Designing a minibinder for a LuxR family response regulator

A surface that mixes greasy side chains, open strand backbone and acidic groups poses a chemical problem: a binder must cover the grease without stranding polar groups that would rather be in water. The target here is such a surface, on a sequence from a DNA-binding response regulator of the LuxR family, from Bacillota. Every structure and effect described comes from a computed prediction of the interface, not from measurement.

The target sequence is MNVIIVDDDRLVVSSLNTILETDPEIRVVGSGYSGAEALHLCQRLCPDLLLIDIRMDGLSGIEAAKRLMNQNPKAKYCF

The starting binder, 80 residues long, is GNPIILYIPFPEDPKDKEKIEKIVSIVKKFKKLSEIVKKLLKEGKEDEAYELVAEIYEEDEEMKAIAKALAEFIKEILKN

A model of the two together, with the target as the first chain:
Amino acid sequence: MNVIIVDDDRLVVSSLNTILETDPEIRVVGSGYSGAEALHLCQRLCPDLLLIDIRMDGLSGIEAAKRLMNQNPKAKYCF
Amino acid sequence: GNPIILYIPFPEDPKDKEKIEKIVSIVKKFKKLSEIVKKLLKEGKEDEAYELVAEIYEEDEEMKAIAKALAEFIKEILKN
């Protein structure tokens, strides 16, 4: 399972990366710190799962998810 | 807690759904606890932050992994 992690706190991203990669079935294929980076990473890497904090400055996680759904109509998200 | 958005190409395998729900649970727990820890450290309450980690460590195997990550998180914040 290919995962992207996006959070504006770099230490949170690093910590979650370490926690998730203890499971050999999980691969963190990219990390980002903004909604714009999330869109870019998803377009380039086509992950199975995006983990994104919705309260980031600038392009929020909700707005990033909406744009990704327009680009990939099979995409789903939850809160 | 802080909501987290999941973006998935539509999964058909129930096994994948269960794994995703577990991942989301772990992420939400870590995010929530990391915010509490940051607040304690900002207030100069290092002992309270480590006491919280110790309590979490004893809860179960999932929380033990989160506690270990929180201990490293505290260490990195205090380095700066």

Initially, the binder's strand pairs with the backbone of target L50, I52 and K76. Its first helix lies against target L16, I19 and L20, and its third against L11, V12 and I19. Each round makes substitutions in the template, the best binder so far, and is judged against it.

Round 1 changes P to K at position 9, and the predicted change in binding is negligible. In the binder's strand, proline rests against target D48, whereas lysine only grazes C46, P47 and D48. No salt bridge forms despite the nearby acid, and the template stays.

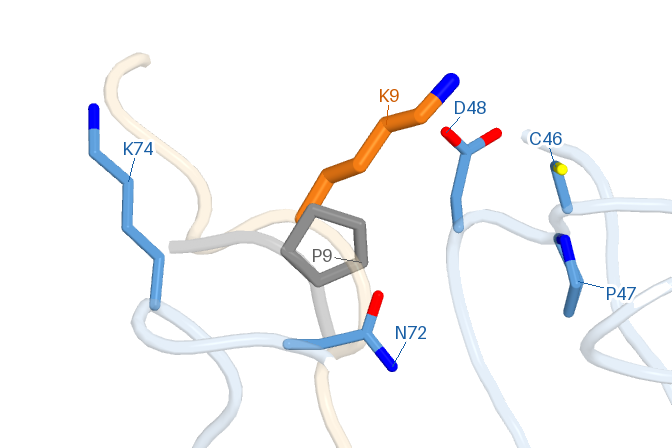
P to K at position 9 near target C46, P47 and D48, with the old side chain gray, the new one orange and target residues blue. These views use one predicted model apiece and draw its polar contacts as dashes; some don't hold up in repeat predictions, and the text doesn't count them.

Round 2 changes D to A at 16 and K to R at 28, and the modelled complex seems just as tightly bound. In the first helix, position 16 hardly reaches target M1 either way. Arginine gains a hydrogen bond to the backbone of target F79, while binder K19 loses its packing against target E25. Neither substitution is kept.

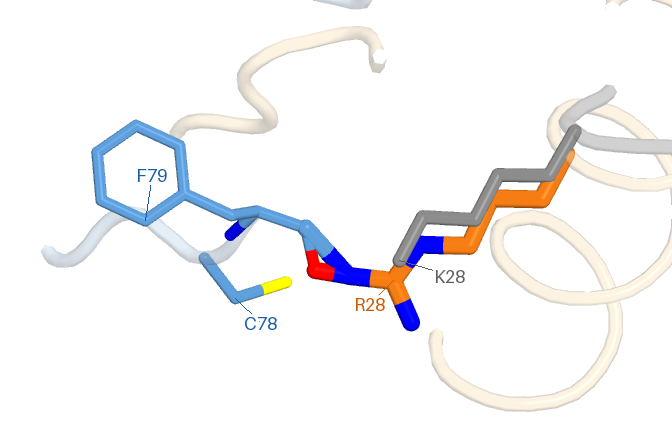
K to R at position 28, with target C78 and F79.

Round 3 changes I to V at 4, and the binder is predicted to perform like the template. This loop residue gives up its contact with target L51 and merely brushes I52 and F79. That contact appears dispensable, and the template stands.

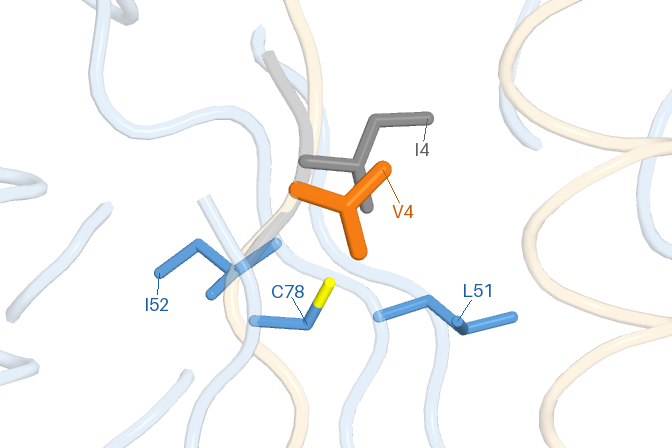
I to V at position 4, with target L51, I52 and C78.

Round 4 changes I to G at 4, P to S at 9, I to W at 23 and A to I at 65, and predicted binding increases. Binder I23 lay against target L20, I26, L49 and L51; tryptophan covers I19, L20, D23 and I26 and hydrogen-bonds to D23. Its broad ring and NH group suit a greasy patch bordered by an acid. In the third helix, isoleucine packs against target I19, which alanine hardly reached. Positions 4 and 9 give up packing on target L51 and D48, respectively. No substitution can be credited alone, and all four enter the template.

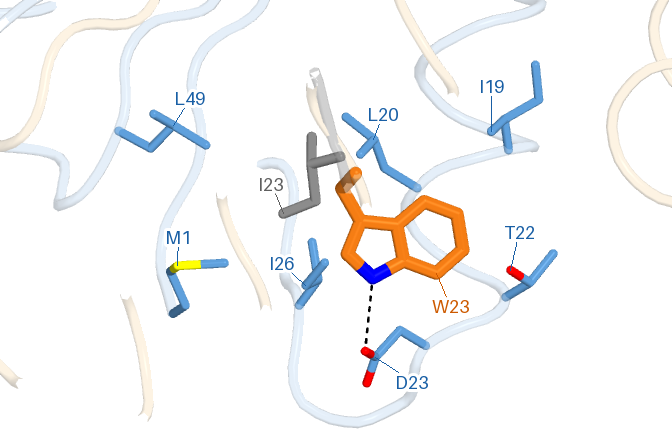
I to W at position 23, with target I19, L20, D23 and I26 among its neighbours.

Round 5 changes G to Y at 4, I to L at 5, W to Y at 23 and I to Y at 65, and the modelled complex seems far more loosely bound. Binder Y4 gains a backbone hydrogen bond to target I54, and position 5 still meets I52. Y23 keeps the bond to target D23, but positions 23 and 65 both lose their packing on target I19. Uncovering that hydrophobic residue may be the cost, though the effects cannot be separated. The set is dropped.

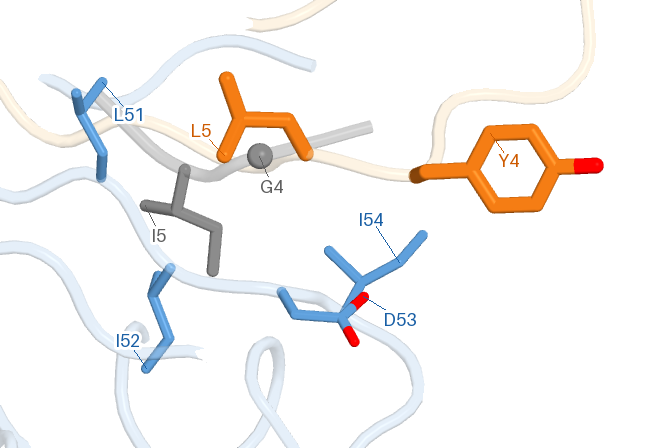
I to L at 5 and G to Y at 4 near target L51, I52, D53 and I54, with the old binder overlaid on the new pose.

Round 6 changes G to S at 1, and the binder is expected to match the template. Neither residue makes lasting contact with the target from this loose end, so glycine stays.

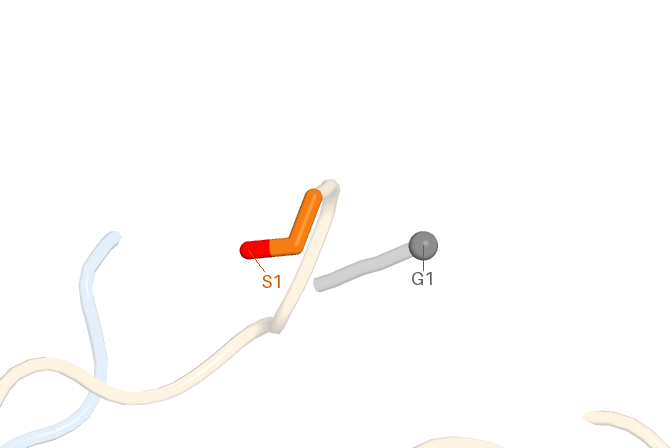
G to S at position 1, with the old binder overlaid on the new pose and no target residue close enough to draw.

Round 7 changes Y to A at 7, and predicted binding increases. In the template, this strand tyrosine only skims target L49, L50, K76 and Y77. Alanine makes a backbone hydrogen bond with target C78, and binder V27 regains contact with target L51. Removing a poorly seated ring plausibly lets the backbones approach each other. Alanine joins the template.

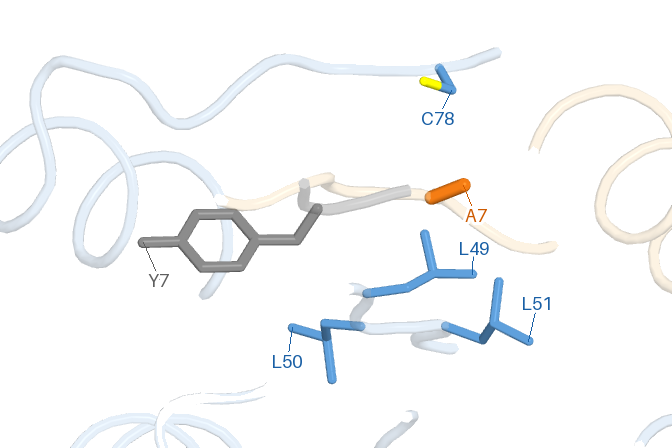
Y to A at position 7 near target L49, L50, L51 and C78, with the old binder overlaid on the new pose.

Round 8 changes I to W at 8, K to L at 19, V to E at 27 and I to L at 77, and the modelled complex seems much more loosely bound. Binder I8 pairs with the backbone of target L50 and packs against L50 and A65; tryptophan loses all of this. L19 cannot form lysine's salt bridges to target D23 and E25. E27 puts a charge against target L16 and L51 and loses L20, while L77 moves closer to target L11. Disrupted strand pairing and charge on a greasy surface are both plausible causes. Nothing is carried forward.

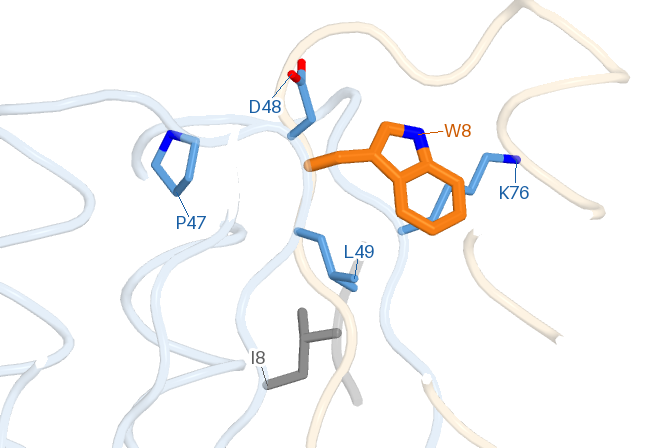
I to W at position 8 near target P47, D48, L49 and K76, with the old binder overlaid on the new pose.

Round 9 changes S to A at 9, and the binder is predicted to do as well as the template. Both residues hydrogen-bond to target K76 through the backbone, which needs no hydroxyl group. Serine remains.

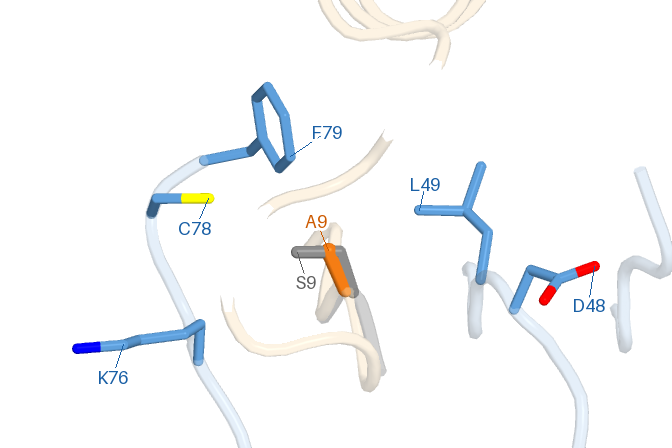
S to A at position 9, with target D48, L49, K76 and C78.

Round 10 changes F to W at 10, and predicted binding is essentially unchanged. Both loop aromatics contact target P47, N72 and A75 and pair with the backbone of D48. Tryptophan trades packing on D48 for L50 and L68, so there seems to be room for either ring. Phenylalanine stays.

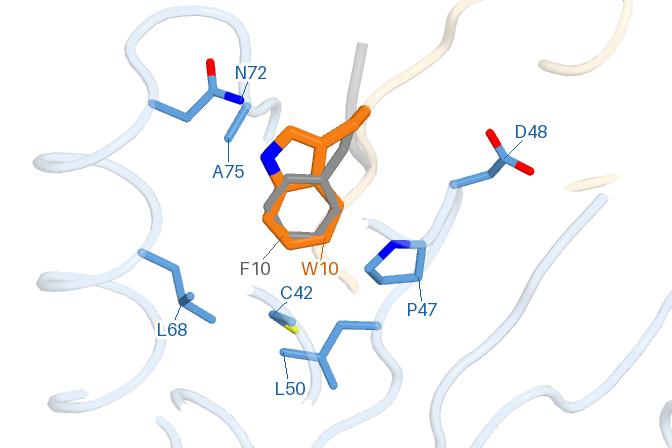
F to W at position 10, with target P47, D48, L50, L68, N72 and A75.

Round 11 changes P to I at 11 and N to Q at 80, and the modelled complex seems more tightly bound. Loop position 11 moves its contact from target K74 to D48, and binder I20 gains contact with target C78. Terminal Q80 just reaches target L11, where asparagine had no stable contact. Releasing proline's backbone constraint may help the loop settle, but neither substitution is tested alone. Both enter the template.

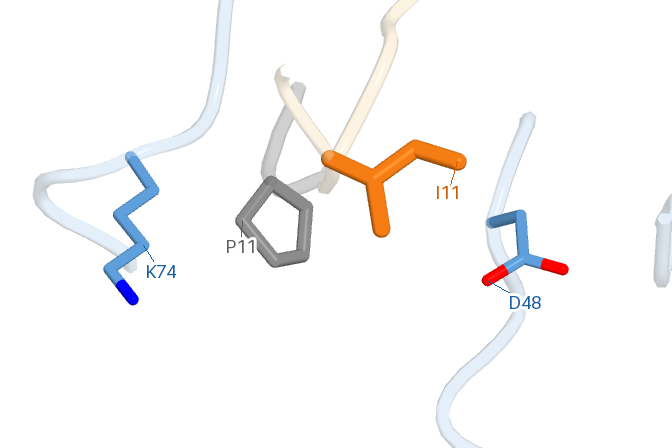
P to I at position 11, with target D48 and K74.

Round 12 changes G to S at 1 and E to D at 12, and the binder is expected to perform like the template. Position 1 stays clear of the target, and the shorter acid in the loop keeps the salt bridge to target K76. The template is retained.

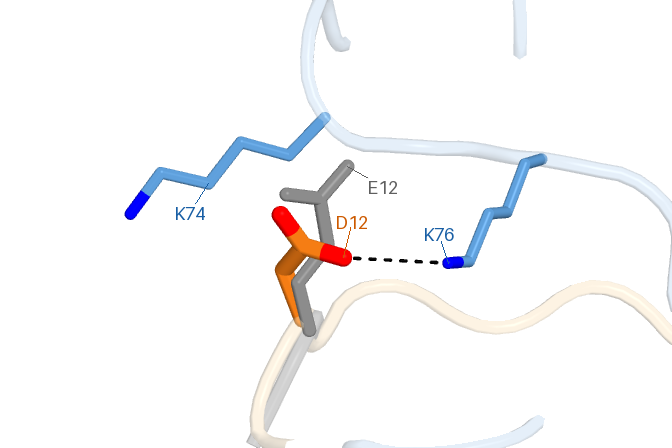
E to D at position 12, with target K74 and K76.

Round 13 changes E to A at 76, and no real change in binding is predicted. Both residues meet target L11 from the third helix, suggesting that the carboxylate adds little. Binder K19 slips off target I26, and glutamate stays.

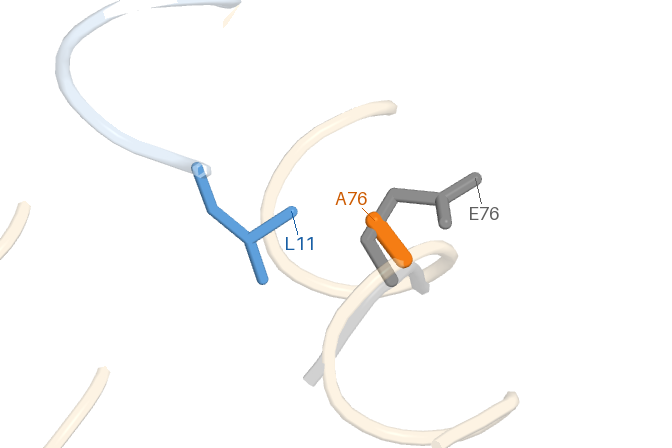
E to A at position 76, with target L11.

Round 14 changes K to L at 19, and the modelled complex seems as tightly bound as before. Leucine still lies against target M1 and E25 but loses I26 and the salt bridges to D23 and E25. Such bridges may repay little more than the cost of shedding water. Lysine stays, and this substitution alone is unlikely to explain round 8.

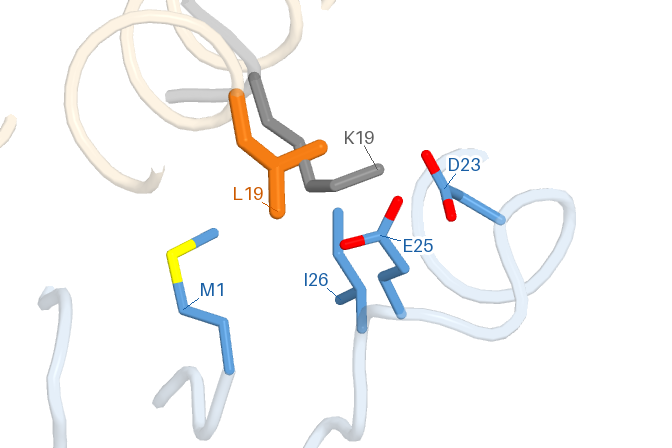
K to L at position 19, with target M1, D23, E25 and I26.

Round 15 changes E to D at 12 by itself, and the binder is predicted to equal the template. Either acid reaches target K76, so side-chain length seems unimportant here. Glutamate remains.

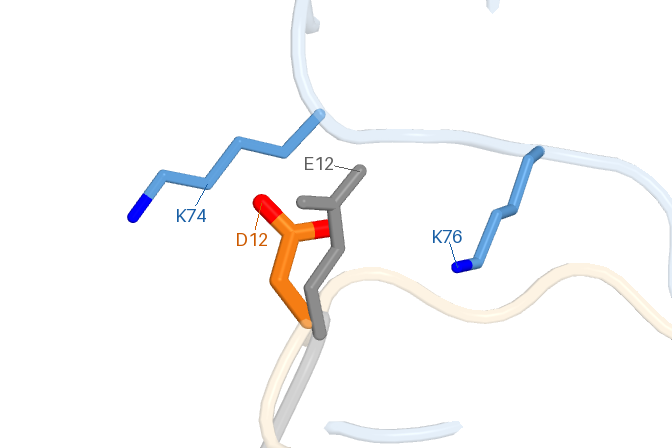
E to D at position 12, with target K74 and K76.

Round 16 changes G to S at 1 and Y to R at 57, and predicted binding holds level. Neither the terminus nor this position in the second helix engages the target, before or after. Binder K19 loses target I26, and neither substitution is kept.

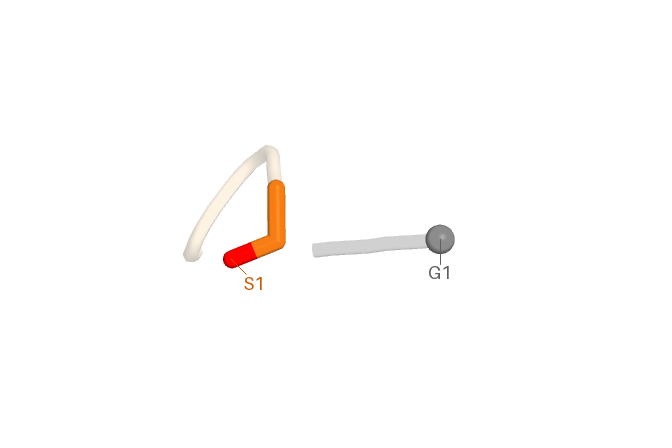
G to S at position 1, with the old binder overlaid on the new pose and no target residue within drawing range.

Round 17 changes G to S at 1 and E to A at 76, and the modelled complex seems no tighter or looser. As in round 13, alanine preserves the contact with target L11 while binder K19 leaves target I26. Position 1 stays uninvolved, and the template stands.

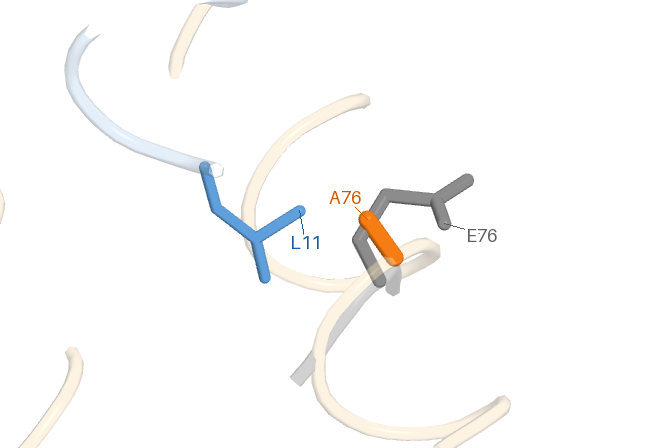
E to A at position 76, with target L11.

Round 18 changes I to V at 11, K to G at 19, K to L at 31 and I to A at 65, and the binder is predicted to fall far below the template. Valine still meets target D48, but G19 loses its target contacts, and glycine can also destabilize a helix. L31 gives up salt bridges to target D7 and D53, A65 retreats from target I19, and binder V27 loses target L51. The blame cannot be divided among these losses, and the set is dropped.

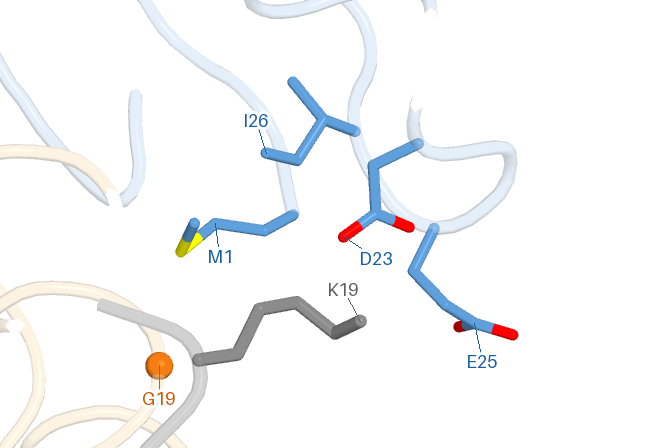
K to G at position 19, with target M1, D23, E25 and I26.

The best design is the template from round 11, which also carries the substitutions of rounds 4 and 7. It is predicted to bind far better than the start, with a confidently modelled interface.

Its sequence is GNPGILAISFIEDPKDKEKIEKWVSIVKKFKKLSEIVKKLLKEGKEDEAYELVAEIYEEDEEMKIIAKALAEFIKEILKQ

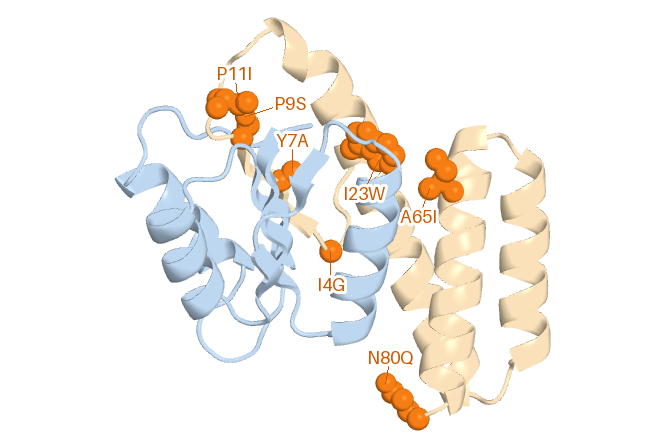
The final complex, with the target pale blue, the binder pale orange and side chains that differ from the start as orange spheres.

For this target, the predictions favor a closely paired binder strand. G4, L6, I8 and F10 hydrogen-bond to the backbone of target I54, I52, L50 and D48, respectively, while A7 and S9 pair with target C78 and K76. Against the start, the strand's register has shifted by one residue. It suits a small side chain at 7, aliphatic ones at 6 and 8, and an aromatic at 10.

The predictions also favor hydrophobic cover for the target's helix, from binder W23, V27, F30, I65, A69 and F73, with W23 also bonding to target D23. Binder E12, K31 and K38 supply complementary charges, though their individual worth is untested. Positions 1, 9, 19 and 76 tolerate the single substitutions tried. The changes to avoid, each seen only in combination, are tryptophan at 8, charge at 27, glycine at 19, loss of lysine at 31, and any that uncover target I19.